Designing a nanobody against thioredoxin

The target is thioredoxin, a small redox protein, from Candidatus Borkfalkia. The site is a patch of loops and the adjoining end of a helix.

Target sequence: MVREMNTDDFRAALKEGKTLVADFWAAWCGPCRMLGPVLDALSEDYGEKADFVKVNVDDNPDIAEEYGIMSIPCVMVFKNGELSGKNVGFVPKETMREFIDKNI

Starting nanobody sequence: EVQLVESGGGLVQPGGSLRLSCAASGYISDDYRVGWYRQAPGKGREFVAAIYGSGSALYADSVKGRFTISRDNSKNTVYLQMNSLRAEDTAVYYCAAAEENSPKPDYWGQGTQVTVSS

Residues are numbered sequentially along each chain, without an antibody numbering scheme. All structures and outcomes here are computed, and no affinity is measured. Each step mutates the binder and compares the result with the incumbent, the best design so far.

Step 1 is R33Q. The binder's Arg33, in CDR1, rests against the target's Trp28. Is the mutation affinity-enhancing, affinity-reducing or neutral? Prediction: affinity-reducing. No reliable pose emerges. Glutamine is shorter and uncharged, so it may lose a favorable pairing of cation and aromatic ring.

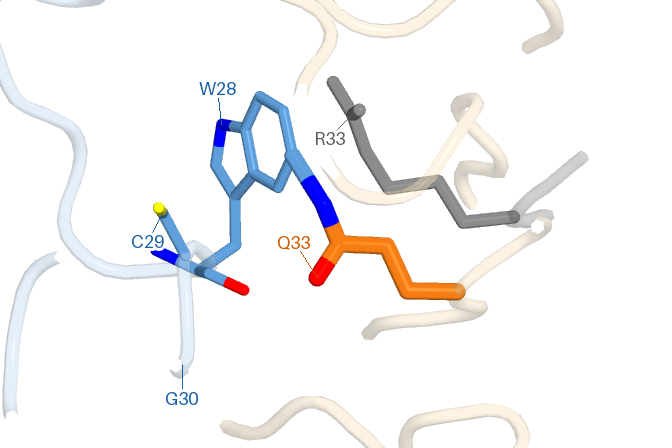
R33Q with target Trp28, Cys29 and Gly30, showing the old side chain in gray, the new in orange and the target in blue. Only one of the repeated predictions is pictured each time, with dashes for its possible hydrogen bonds; a bond that most other predictions lack is treated as absent in the text.

Step 2, R33F, puts a ring in place of the same arginine beside target Trp28. How does it stack up against the incumbent? Prediction: behind it. The pose is again uncertain, suggesting that a hydrophobic ring cannot replace arginine's reach and charge.

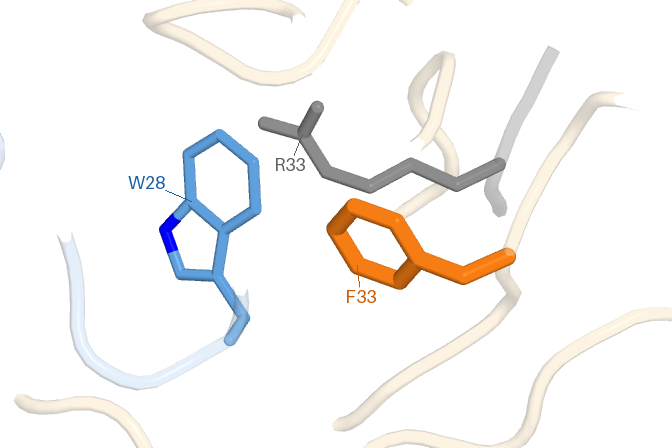
R33F with target Trp28.

Step 3 is L58F, in CDR2, where the binder's leucine lies against target Trp28. Gain, loss or no change in binding? Prediction: gain. Phe58 keeps that contact and extends to the target's Gly30 and Arg33, while binder Phe47 picks up target Asp58. The broad ring probably covers more of the surface where loop meets helix. L58F is carried forward.

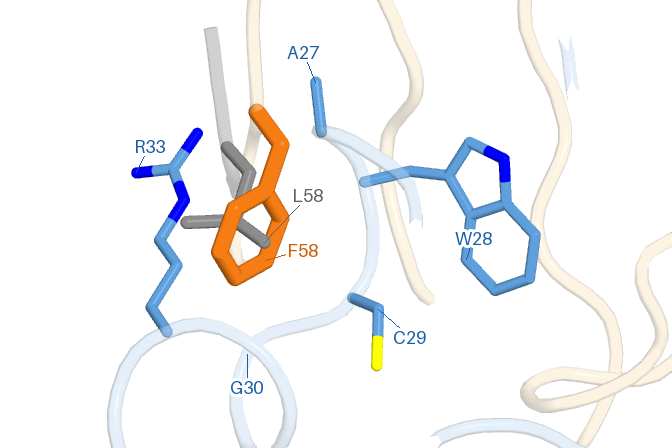
L58F with target Ala27, Trp28, Cys29, Gly30 and Arg33.

Step 4 is P103M. The binder's Pro103, in CDR3, nestles among target Val57, Ile69 and Met70. Is binding gained or reduced? Prediction: greatly reduced. The model finds no convincing placement. Methionine matches the patch's hydrophobic character but may be too long and flexible for it.

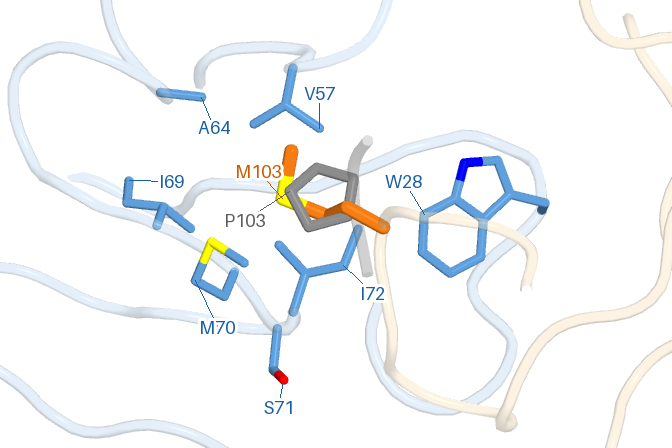
P103M with target Trp28, Val57, Ala64, Ile69, Met70, Ser71 and Ile72.

Step 5, S102L, changes a CDR3 serine that only grazes target Trp28 and Met70. Does it impair binding? Prediction: yes, severely. With no dependable pose, the cause is unclear, though leucine may crowd a tight spot or disturb the loop.

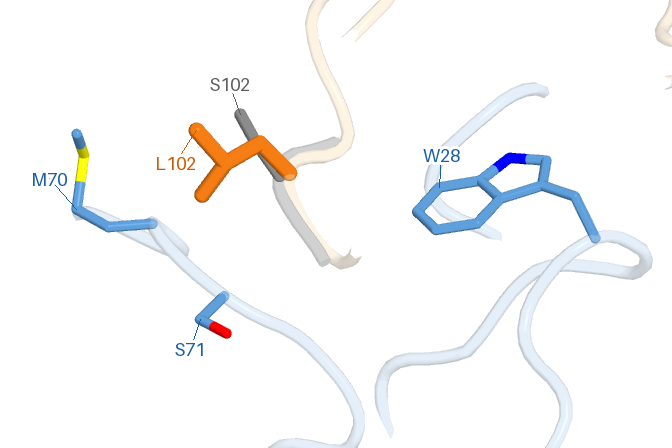
S102L with target Trp28, Met70 and Ser71.

Step 6, P103V, replaces the binder proline lying against target Val57, Ile69 and Met70. How would you categorise its effect on affinity? Prediction: affinity-enhancing. Val103 retains those contacts, adds target Ser71 and Ile72, and forms a backbone-to-backbone hydrogen bond with Met70, although binder Tyr37 loses target Asp58. Valine supplies the backbone NH that proline lacks. So does methionine, so valine's compact, branched shape probably matters too. P103V joins L58F in the incumbent.

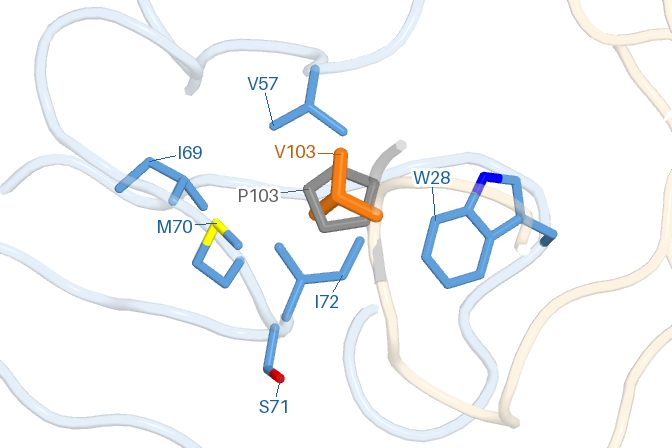
P103V with target Trp28, Val57, Ile69, Met70, Ser71 and Ile72.

Step 7, E100K, reverses the charge of a CDR3 glutamate that just brushes target Trp28. Where does its binding stand against the incumbent's? Prediction: roughly level. Lysine makes equally little contact, suggesting that the sign of the charge matters little here. The incumbent keeps Glu100.

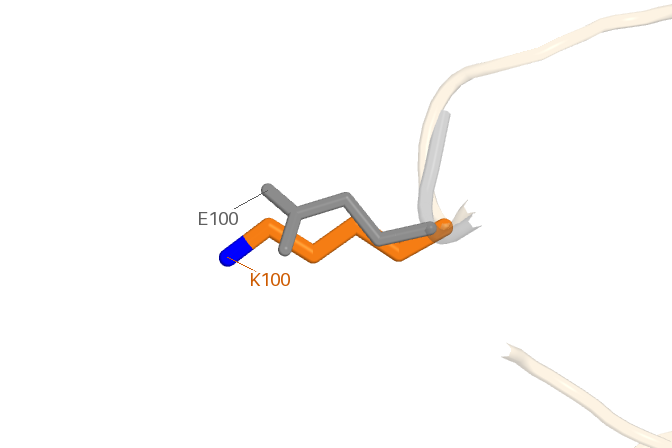
E100K, with no target residue near enough to draw.

Step 8 is A50T, in CDR2, where the binder's alanine scarcely reaches target Trp28. Gain, loss or no change? Prediction: a large loss. Thr50 now presses on Trp28, but binder Phe47 loses target Asp58. The added bulk may nudge the partners out of alignment, so closer contact need not mean a better fit.

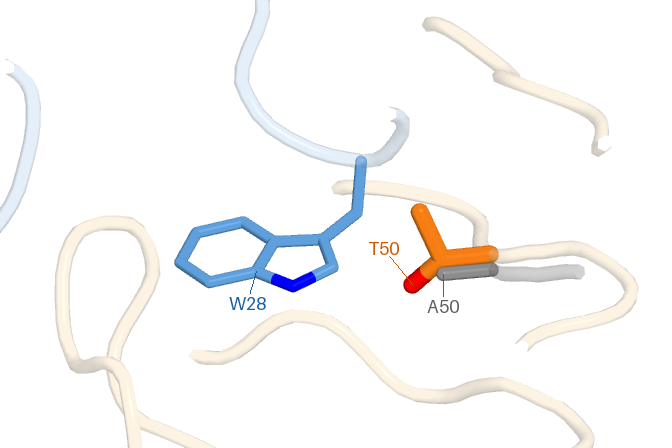
A50T with target Trp28.

Step 9, F58L, restores leucine now that Val103 is present in the binder. The outgoing phenylalanine covers target Trp28, Gly30 and Arg33. Is binding gained or reduced? Prediction: reduced. Leucine touches the target's Trp28, Cys29 and Arg33 but misses Gly30, and binder Phe47 parts from target Asp58. The flat ring seems the better fit in both backgrounds.

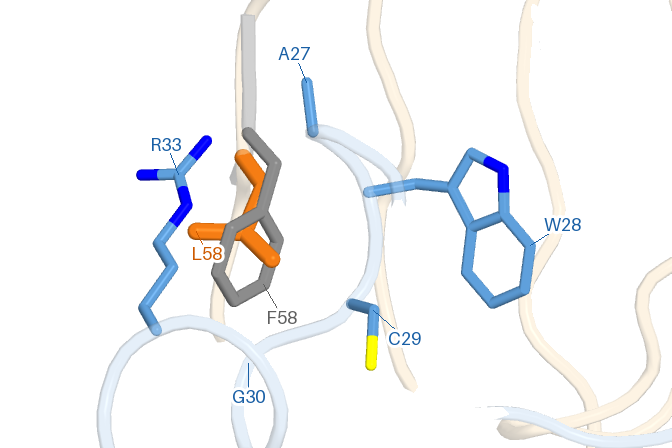
F58L with target Ala27, Trp28, Cys29, Gly30 and Arg33.

Step 10 is Y52H. The binder's Tyr52, in CDR2, hydrogen-bonds to the backbone of target Trp28. Does the mutation impair binding? Prediction: no, it improves binding. His52 makes a hydrogen bond to the same backbone, so the contacts do not explain the gain, though the smaller ring may fit more easily. Y52H is carried forward.

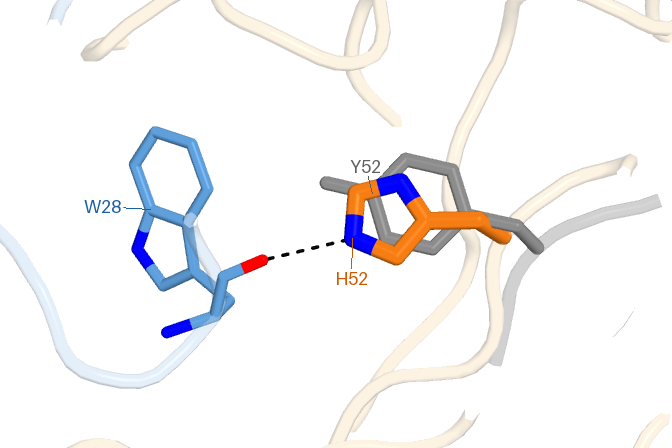
Y52H with target Trp28.

Step 11, F58G, removes the binder side chain spanning target Trp28, Gly30 and Arg33. Does this enhance affinity, reduce it or leave it alone? Prediction: strongly affinity-reducing. Glycine only skims target Ala27 and Trp28. Binder Ala50 settles against Trp28, but Phe47 loses Ala27 and His52 loses its hydrogen bond. The ring apparently helps position its neighbors as well as making its own contacts.

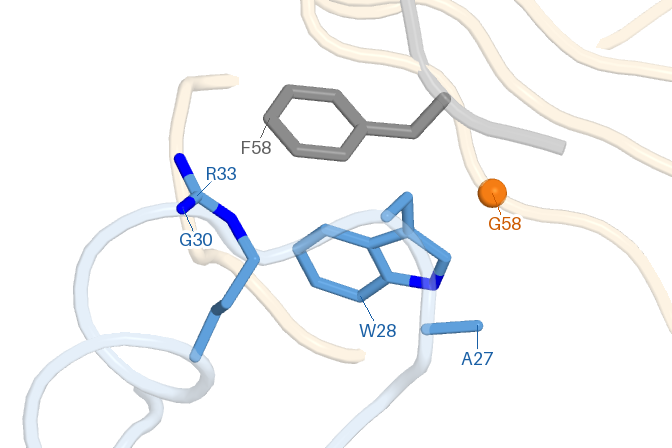
F58G with target Ala27, Trp28, Gly30 and Arg33.

Step 12, R33W, swaps the binder arginine resting on target Trp28 for a tryptophan. How does it compare with the incumbent? Prediction: far behind it. No credible pose is found. Tryptophans can stack, but this one is uncharged and may be too bulky.

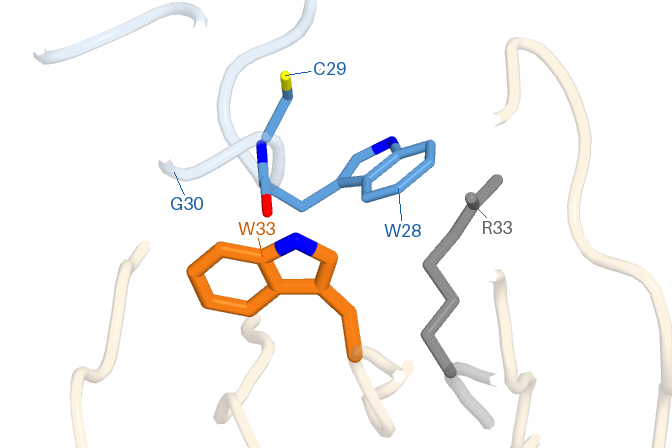
R33W with target Trp28, Cys29 and Gly30.

Step 13 is E100N, at the binder glutamate on the fringe of target Trp28. Gain, loss or no change? Prediction: loss. Asparagine stays just as peripheral, and binder Phe58 even adds target Ala27, so the contacts offer no explanation. Since lysine is tolerated, the loop may prefer a long or charged side chain of either sign.

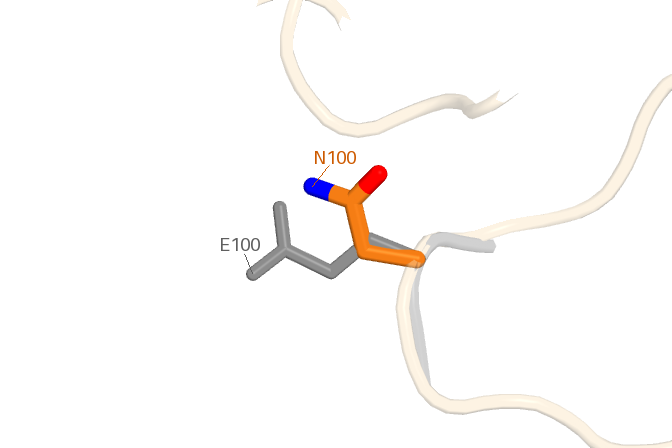
E100N, with no target residue near enough to draw.

Step 14, R33H, puts a small polar ring where the binder's arginine meets target Trp28. Is binding gained or reduced? Prediction: sharply reduced. The placement is uncertain. Histidine is shorter and mostly neutral at physiological pH, which probably makes it a poor stand-in.

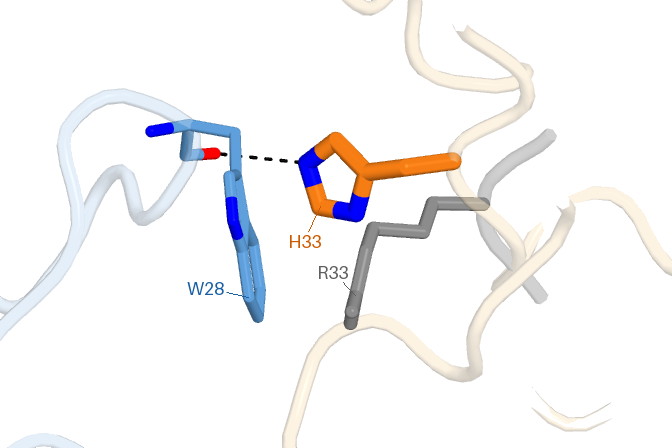
R33H with target Trp28.

Step 15, R33Y, offers target Trp28 a hydroxyl-bearing ring in place of that same arginine. Does it impair binding? Prediction: yes, heavily. The model again settles on no firm pose, and hydrogen-bonding capacity does not seem to rescue an aromatic residue here.

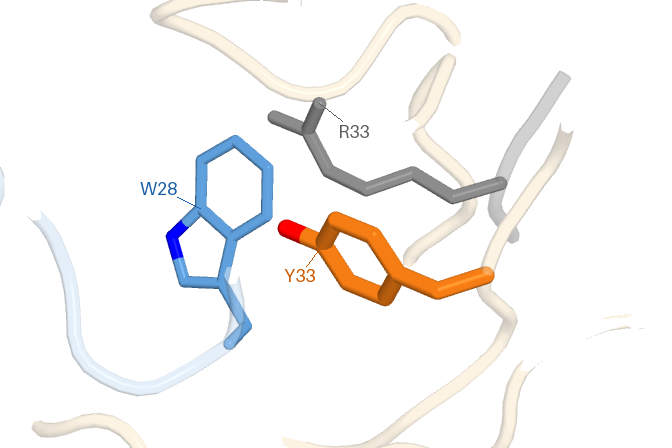
R33Y with target Trp28.

Step 16, R33T, trades the binder's long arginine against target Trp28 for a short, branched side chain. Which way does affinity move, if at all? Prediction: strongly affinity-reducing. Thr33 contacts Trp28 and hydrogen-bonds to its backbone, while binder Ala98 gains Trp28 and Glu100 gains target Pro31. However, binder Phe47 loses target Asp58, and Val103 loses both target Val57 and the backbone bond to Met70. The binder appears to shift, at a cost that outweighs the new contacts.

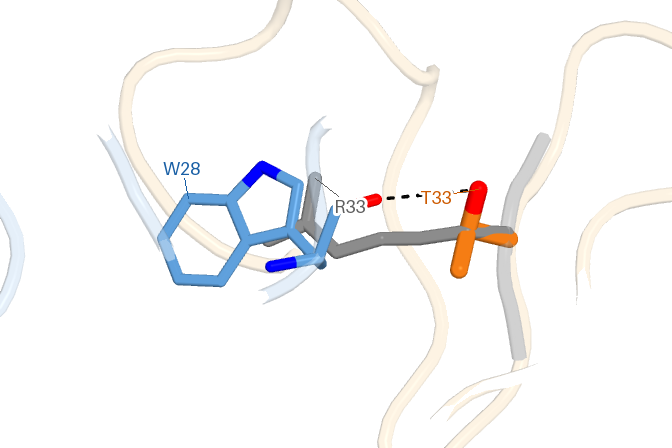
R33T with target Trp28, the previous binder superimposed on the new pose.

The best design carries L58F, P103V and Y52H. It is predicted to bind far better than the starting nanobody, with moderate confidence in the modelled interface.

Final nanobody sequence: EVQLVESGGGLVQPGGSLRLSCAASGYISDDYRVGWYRQAPGKGREFVAAIHGSGSAFYADSVKGRFTISRDNSKNTVYLQMNSLRAEDTAVYYCAAAEENSVKPDYWGQGTQVTVSS

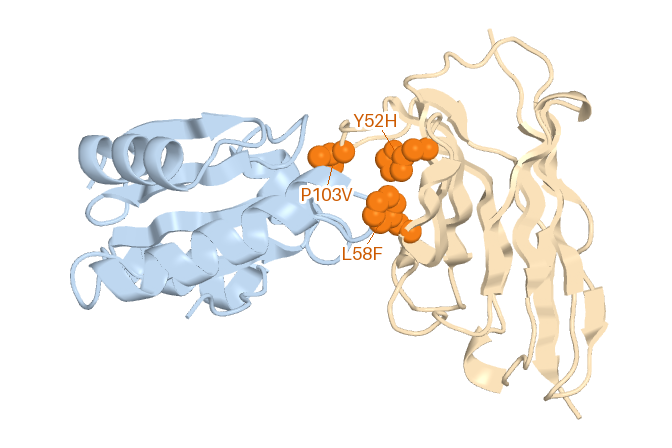
The final complex, with the target in pale blue, the binder in pale orange and the mutated side chains as orange spheres.

The predictions favor a binder that surrounds the target's Trp28. On the binder, that means arginine at 33, where every replacement tried fares worse, and a broad ring at 58 that also reaches target Gly30 and Arg33. At 52, histidine is preferred to tyrosine as a partner for the Trp28 backbone. In the final model, framework Phe47 lies against target Ala27, Trp28 and Asp58, and Tyr37 again touches Asp58, though neither binder position is varied.

The predictions also favor close pairing of CDR3 with the target's loop from Ile69 to Ile72. Compact, hydrophobic valine suits binder position 103, with a backbone bond to target Met70 alongside the one from binder Asn101 to target Ile72.

They disfavor threonine at binder position 50, leucine at 102, methionine at 103 and a smaller residue at 58. Binder position 100 accepts glutamate or lysine more readily than asparagine. The binder's Lys64 sits near the like-charged Arg33 of the target, a possible repulsion that remains untested.